Redesigning a Small Helical Binder for a DUF5655 Domain-Containing Protein, One Swap at a Time

The target is a DUF5655 domain-containing protein from an unclassified member of Candidatus Bathyarchaeota.

Target sequence: MRERLESLLERYSDIIASVEEFSLVERPGVAVLRLKLNLRDASTLYIREIWVRGRLEAYSYYRIVEGEVSEGWNNARHHPDIRTFPHHKHVGGRVEPLETPSLEAFLEAVRRALEDQAGEVRDRS

Starting binder sequence: MSPERRKLYDFLEEAWDAAQEQGFPDEDVYFLLRLVAKVEKGNINLTDEERERLSRVVAEIRAN

A model of the two together, with the target as the first chain:
């Protein structure tokens, strides 16, 4: 688990300004991750995972931009009509299907969002 | 982090965790997370509306 997380943090070091919190608590058959990342655009990621016997049982991945939730992924069982139930994401007040519910996919989506923002700034200057 | 800010942060984060574990609606989870973020950035002054809503959500957490 720790080696996976350290590898992910290195892979995404281009967008990460600092690791504000890294808490991994492991017991037989259970791992609980809390990860908080300050990004170079001044947004913050709040990451939680619960692993049971090597399977991701529960997760929440949130990006906070200027005090507001910009995007959130989780598997809380609130949206039974979504094709990927219980997996879903919140974008712009909408609930959308989430095909690849993983921390790696979330970090990649965040990287793409930051790249799009950089493209917009260059176009406007 | 000041002792007052640390105490409020820990309380809010625990409420946020409990709301997620108990399956609260996403709107409540998001509200709690916004408060967590606000306090982490150094603003421990909740508005009256925020205090009232927080009180309701916490009461529901404790009732379950």
């Amino acid at each position: 688990m720790r080696e996976r997380l350290e590898s992910l943090l290195e892979r995404y070091s281009d967008i990460i300004a600092s690791v504000e919190e890294f808490s991994l608590v492991e017991r037989p058959g259970v791992a609980v991750l809390r990860l908080k990342l300050n990004l170079r655009d001044a947004s913050t990621l709040y990451i939680r995972e619960i692993w049971v016997r090597g399977r991701l049982e529960a997760y929440s991945y949130y990006r906070i931009v200027e005090g507001e939730v910009s995007e959130g992924w989780n598997n809380a069982r609130h949206h039974p009509d979504i094709r990927t139930f219980p997996h879903h994401k919140h974008v712009g007040g909408r609930v959308e299907p989430l095909e690849t519910p993983s921390l790696e996919a979330f970090l990649e989506a965040v990287r793409r969002a930051l790249e799009d923002q950089a493209g917009e700034v260059r176009d406007r200057s | 982090m000041s002792p007052e800010r640390r105490k409020l942060y820990d309380f809010l984060e625990e409420a946020w965790d409990a709301a997620q574990e108990q399956g609260f609606p996403d709107e409540d989870v998001y509200f709690l997370l916004r408060l967590v973020a606000k306090v982490e950035k150094g603003n421990i002054n909740l508005t009256d509306e925020e205090r009232e809503r927080l009180s309701r959500v916490v009461a529901e957490i404790r009732a379950n």

Every structure and every outcome described here is computed, and none has been checked at the bench.

Step 1 is Leu33→Met. For this binder, the swap is predicted to hinder binding, so the incumbent, meaning the best design so far, stays as it is. Leu33 sits on the binder's second helix, where it nestles against the target's Tyr46, Tyr62 and Ile64. With methionine there, the model no longer places the binder with confidence, so no new contacts can be read. Methionine is also hydrophobic, so the trouble may lie in its longer, unbranched shape.

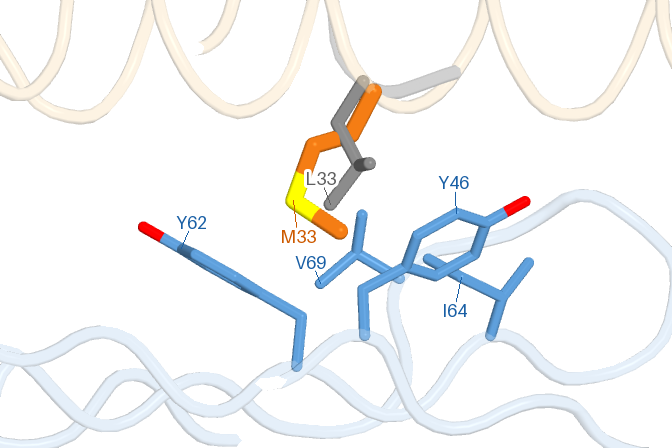
Leu33→Met, with the old side chain in gray, the new one in orange and the target's Tyr46, Tyr62, Ile64 and Val69 in blue. These views use one predicted model apiece and draw its polar contacts as dashes; the text goes by what most predictions agree on, which may be fewer bonds.

Step 2 is Tyr30→Pro. Within the binding region of the binder, this swap is predicted to disfavor binding to the target, and the incumbent is kept. Tyr30, also on the second helix, lays its ring against the target's Tyr62, Val69 and His90. The proline version gives no pose that can be trusted. A likely reason is that proline offers neither an aromatic ring nor a good fit within a helix.

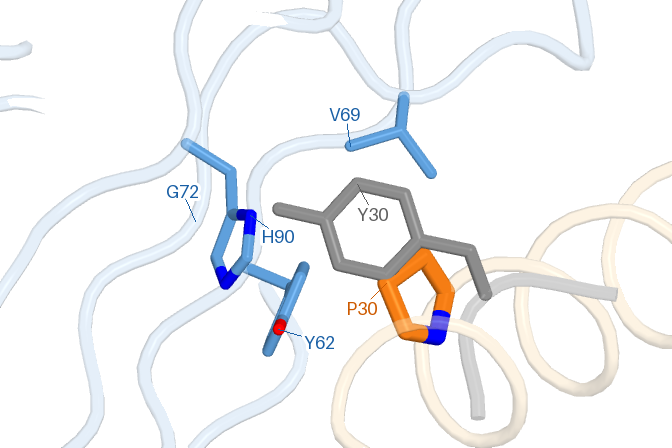
Tyr30→Pro, shown with the target's Tyr62, Val69, Gly72 and His90.

Step 3 is Asp26→Leu. The variant is likely to bind the target less avidly than the incumbent, which carries on unchanged. Asp26 stands on the second helix, close to the loop that joins the two helices. It hydrogen-bonds to three target histidines, His79, His88 and His90, and also rests against His90. With leucine the predicted placement becomes unreliable. Leucine's side chain cannot form hydrogen bonds, which probably costs the binder this polar cluster.

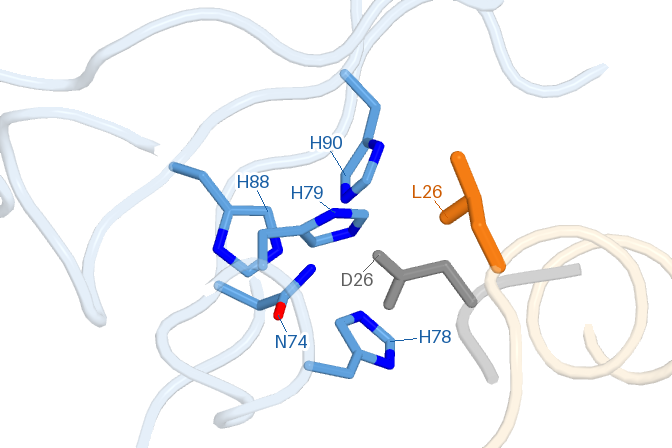
Asp26→Leu, shown with the target's Asn74, His78, His79, His88 and His90.

Step 4 is Leu33→Gln. Predicted call: worse, with no change to the incumbent. This is the position from step 1, where leucine sits among the target's Tyr46, Tyr62 and Ile64. Glutamine is close to methionine in length but polar, and again the model cannot settle on a pose. Putting a polar amide among largely hydrophobic neighbors is a plausible cause. Taken with step 1, the result suggests that this spot is sensitive to both shape and polarity.

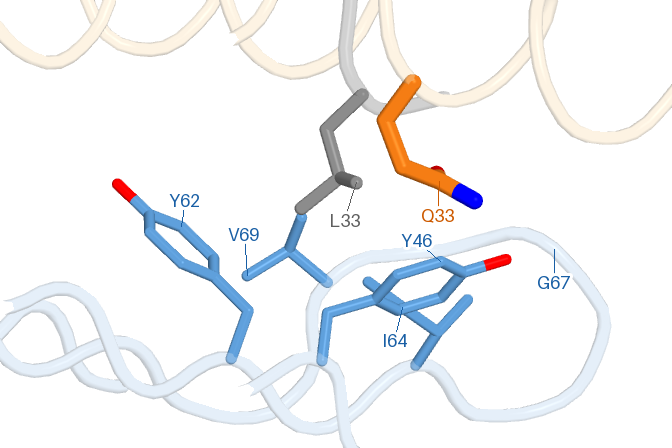
Leu33→Gln, shown with the target's Tyr46, Tyr62, Ile64, Gly67 and Val69.

Step 5 is Asp17→Lys. For this binder, the swap is predicted to hinder binding severely, and the incumbent remains. Asp17 lies on the first helix and forms a salt bridge with the target's Arg48. Lysine reverses the charge, and the model loses its confident placement of the binder. The simplest inference is electrostatic: a positive side chain now faces a positive arginine, so attraction gives way to repulsion.

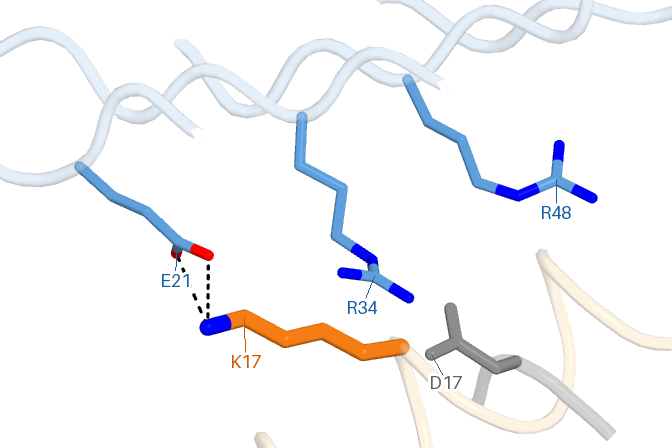
Asp17→Lys, shown with the target's Glu21, Arg34 and Arg48.

Step 6 is Pro25→Ser. Within the binding region of the binder, this swap is predicted to favor binding to the target, so serine is carried forward into a new incumbent. Residue 25 is in the loop between the helices and has only marginal contact with the target's His78, both before and after. The visible change is next door, where the binder's Asp26 gains a hydrogen bond to the target's Asn74. That extra bond may account for the gain, though the contacts of residue 25 itself do not explain it.

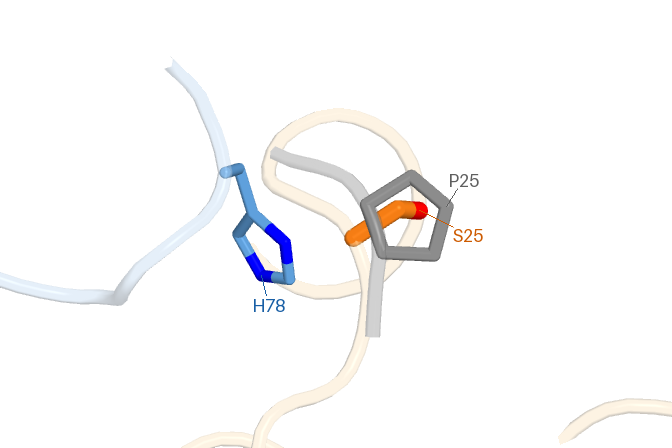
Pro25→Ser, shown with the target's His78.

Step 7 is Trp16→Ile. The variant is likely to bind the target far less avidly than the incumbent, which is retained. Trp16, on the first helix, spreads its large ring system over the target's Tyr46, Arg48 and Tyr62. With isoleucine, no dependable pose emerges. Isoleucine is hydrophobic but smaller and not aromatic, so it probably cannot replace the broad, flat surface that tryptophan offers to two tyrosines and an arginine.

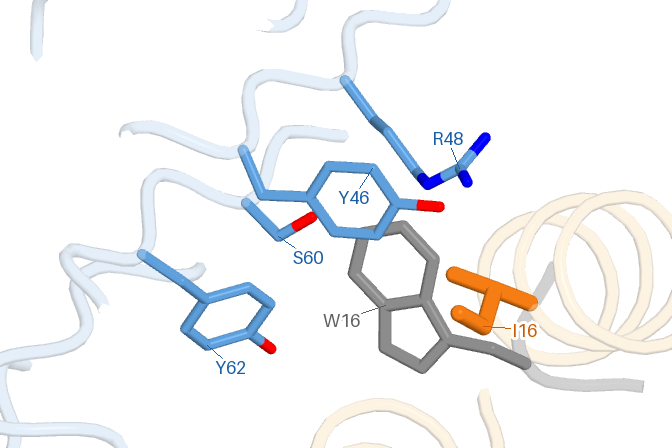
Trp16→Ile, shown with the target's Tyr46, Arg48, Ser60 and Tyr62.

Step 8 is Trp16→Phe. Predicted call: better, and phenylalanine joins the incumbent. The same position now carries a smaller ring, which the model places with confidence against the target's Tyr62. The contacts with Tyr46 and Arg48 that tryptophan made are no longer seen, so a simple count of neighbors does not explain the improvement. What phenylalanine shares with tryptophan, and isoleucine lacks, is aromaticity, and that may be the feature this site needs most.

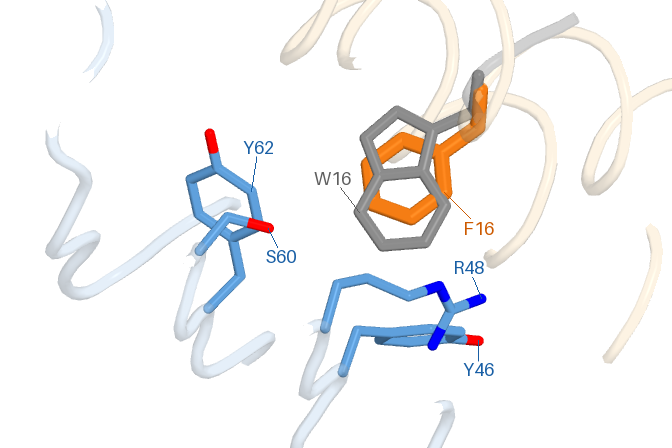
Trp16→Phe, shown with the target's Tyr46, Arg48, Ser60 and Tyr62.

Step 9 is Asp17→Glu. For this binder, the swap is predicted to hinder binding, and the incumbent keeps its aspartate. In the incumbent, Asp17 forms salt bridges with the target's Arg34 and Arg48 and also lies against Arg48. Glutamate keeps both salt bridges but loses that close packing, while the binder's Glu13 gives up its own salt bridge with Arg48. The longer side chain may disturb how the two acids share the arginines. Negative charge alone, then, does not seem to be enough here.

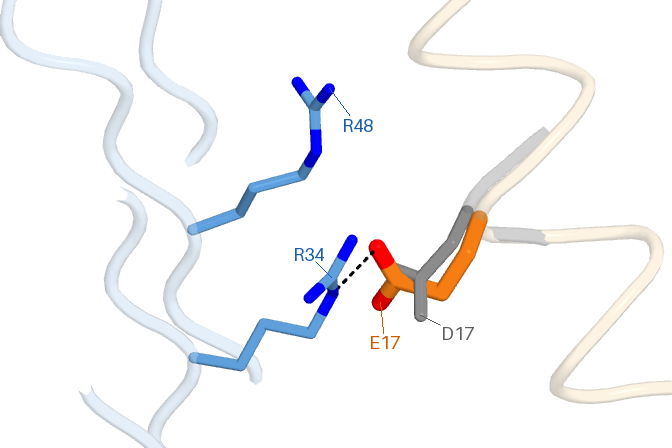
Asp17→Glu, shown with the target's Arg34 and Arg48.

Step 10 is Glu40→Tyr. Within the binding region of the binder, this swap is predicted to disfavor binding to the target strongly, so the incumbent stands. Glu40, on the second helix, forms a salt bridge with the target's Lys36 and a hydrogen bond to the target's Tyr46, although it also sits near the like-charged Glu20 of the target. The tyrosine version has no pose worth reading. Tyrosine is bulky and carries no negative charge to pair with Lys36, which is the likeliest explanation.

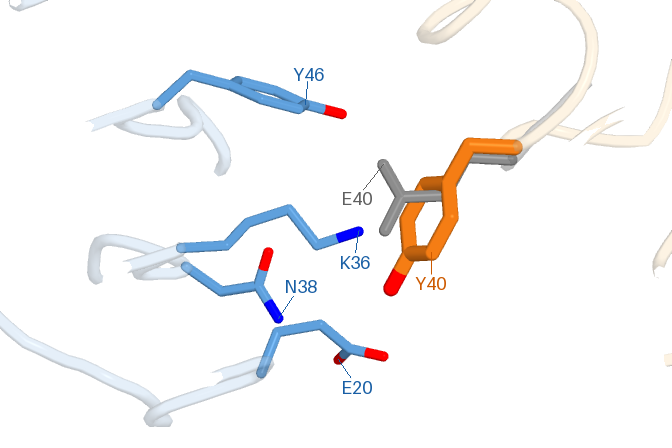
Glu40→Tyr, shown with the target's Glu20, Lys36, Asn38 and Tyr46.

Step 11 is Glu13→Asp. The variant is likely to bind the target far less avidly than the incumbent, which does not change. Glu13, on the first helix, bridges to the target's Arg34 and Arg48 while lying close to the target's like-charged Glu21. Aspartate is modelled with all of these same relationships, and the binder's Phe16 even gains contact with Arg48. The listed contacts therefore do not explain so large a drop. The one plain difference is that aspartate is shorter.

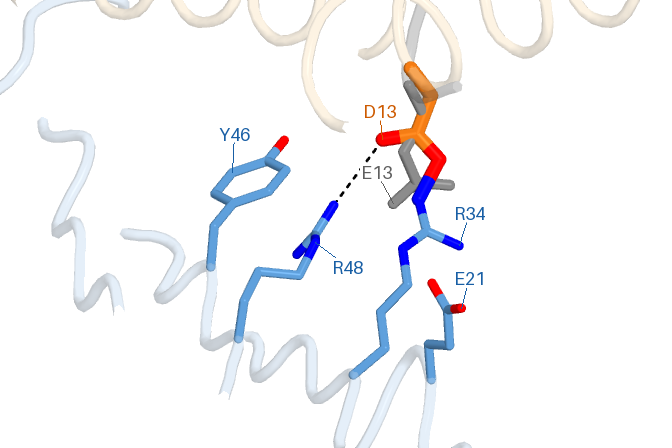
Glu13→Asp, shown with the target's Glu21, Arg34, Tyr46 and Arg48.

Step 12 is Tyr9→Glu. Predicted call: worse, and the incumbent holds. Tyr9, on the first helix, makes a hydrogen bond to the target's Lys36. Glutamate turns this into a salt bridge, which looks attractive in isolation, but it also brings a negative charge near the target's Glu20. Elsewhere, the binder's Glu13 exchanges its salt bridge with Arg48 for one with Lys36, and Phe16 gains contact with Arg48. Repulsion from Glu20 may outweigh the new attraction.

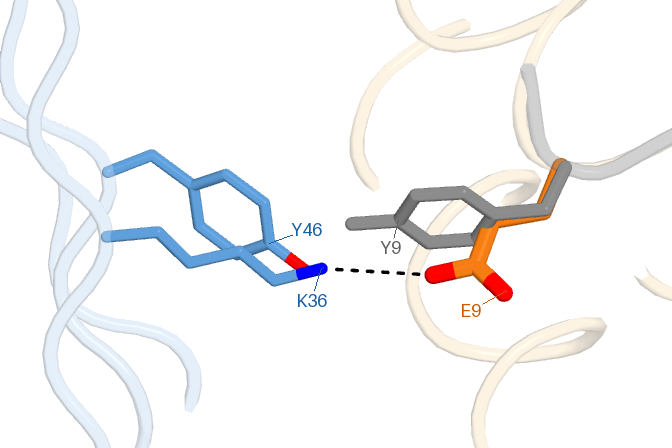
Tyr9→Glu, shown with the target's Lys36 and Tyr46.

Step 13 is Phe24→Tyr. For this binder, the swap is predicted to hinder binding greatly, and the incumbent is unchanged. Phe24 is in the loop, and its backbone, not its side chain, hydrogen-bonds to the target's His78. Tyrosine keeps that bond. The only other recorded change is that the binder's Asp17 no longer packs against the target's Arg48. This seems too little to explain the size of the fall, so the cause stays open.

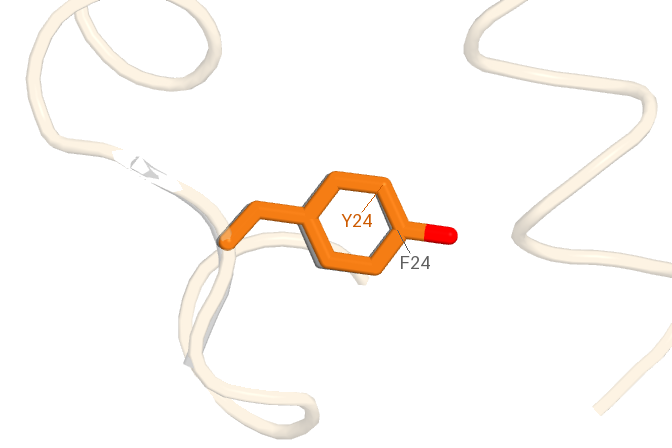
Phe24→Tyr, with no target residue close enough to be drawn.

Step 14 is Glu40→Asp. Within the binding region of the binder, this swap is predicted to favor binding to the target, and aspartate enters the incumbent. The salt bridge with the target's Lys36 survives. The hydrogen bond to the target's Tyr46 disappears, but so does the uncomfortable closeness to the target's Glu20. A shorter acid may keep the useful attraction while easing the repulsion. With step 10, this points to a negative charge of modest reach at position 40.

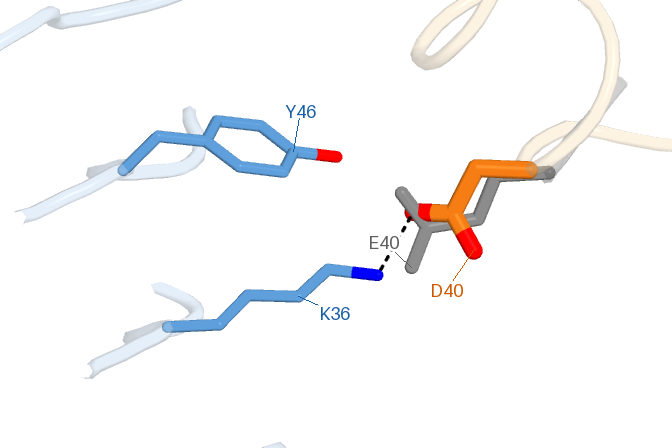
Glu40→Asp, shown with the target's Lys36 and Tyr46.

Step 15 is Phe24→Tyr, the swap from step 13, now made with Asp40 in place. The variant is likely to bind the target less avidly than the incumbent, so phenylalanine stays. The backbone hydrogen bond to the target's His78 is again preserved, and this time no other contact changes. The contacts offer no explanation. Still, the added hydroxyl is unfavorable in both backgrounds.

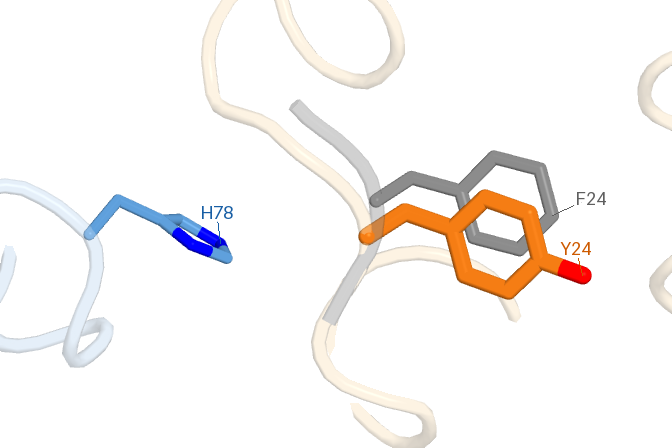
Phe24→Tyr in the Asp40 background, shown with the target's His78.

Step 16 is Tyr30→His. Predicted call: better, and histidine becomes part of the incumbent. The new side chain keeps its predecessor's contacts with the target's Tyr62, Val69 and His90 and adds a hydrogen bond to Tyr62. Histidine is smaller than tyrosine but still aromatic and polar, so it can plausibly both stack and hydrogen-bond here. Proline, tried at this position in step 2, has no such ring.

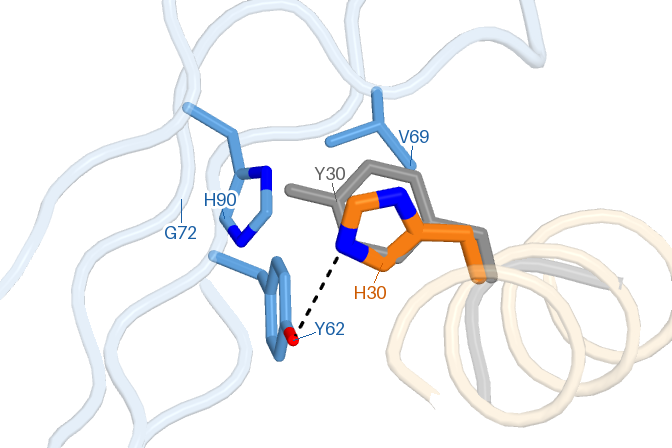
Tyr30→His, shown with the target's Tyr62, Val69, Gly72 and His90.

Step 17 is Glu13→Tyr. For this binder, the swap is predicted to hinder binding, and the incumbent is kept. Tyrosine rests on the target's Arg34 but gives up the salt bridges to Arg34 and Arg48. Other contacts shift too. The binder's Arg6 pairs with the target's Glu21, the binder's Glu21 pairs with the target's Arg48, and Asp40 bonds to Tyr46, while Tyr9 loses Lys36 and Asp26 loses Asn74. The missing negative charge at position 13 is a likely cause, not fully offset by the new pairs.

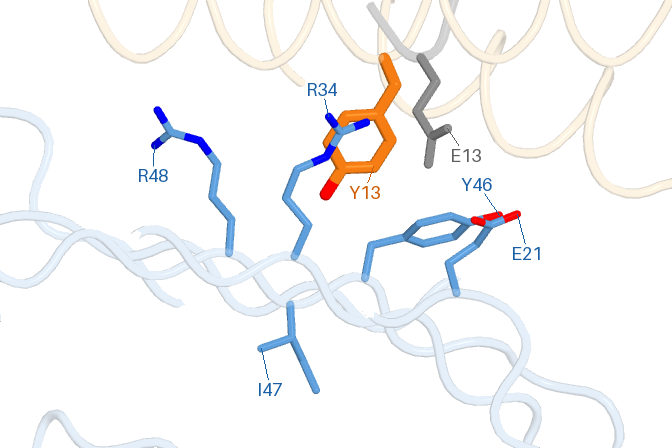
Glu13→Tyr, shown with the target's Glu21, Arg34, Tyr46, Ile47 and Arg48.

The best design overall is therefore the incumbent from step 16, which carries Phe16, Ser25, His30 and Asp40. It is predicted to bind far better than the starting design, and its modelled interface is confident.

Final binder sequence: MSPERRKLYDFLEEAFDAAQEQGFSDEDVHFLLRLVAKVDKGNINLTDEERERLSRVVAEIRAN

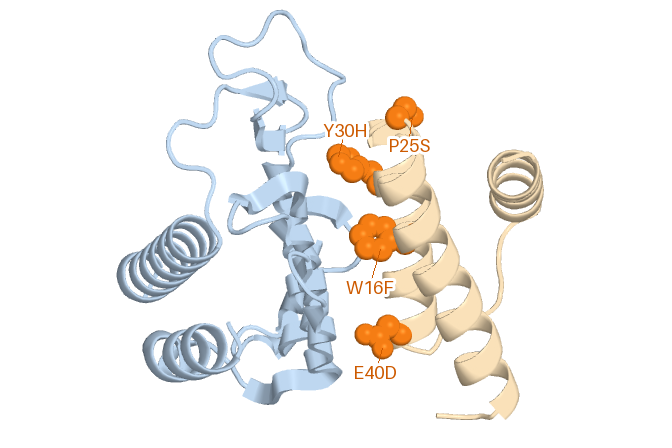
The whole final complex, with the target in pale blue, the binder in pale orange and the side chains that differ from the start as orange spheres.

What does this target want from a binder? The predictions favor acids on the first helix facing the target's Arg34 and Arg48, and they are particular about length: glutamate at 13 and aspartate at 17. Exchanging either for the other acid is predicted to be worse, as is removing the charge at 13 or reversing it at 17. Nearby, Tyr9 is favored over glutamate for meeting the target's Lys36, and a short acid at 40 is favored for pairing with that same lysine.

Around the target's Tyr46, Tyr62 and Ile64, the predictions favor a compact hydrophobic residue at 33, where leucine outdoes both methionine and glutamine. Position 16 calls for an aromatic ring, with phenylalanine ahead of tryptophan and isoleucine a poor choice. Position 30 favors a ring that can also hydrogen-bond, with histidine ahead of tyrosine and proline best avoided.

Near the target's histidines, Asp26 is worth keeping for its hydrogen bonds, and leucine there is disfavored. In the loop, serine is favored over proline at 25 and phenylalanine over tyrosine at 24, though the contacts leave both preferences largely unexplained. In short, the predictions advise against misplaced charge, lost aromatic rings at 16 and 30, and the assumption that a similar side chain will serve equally well.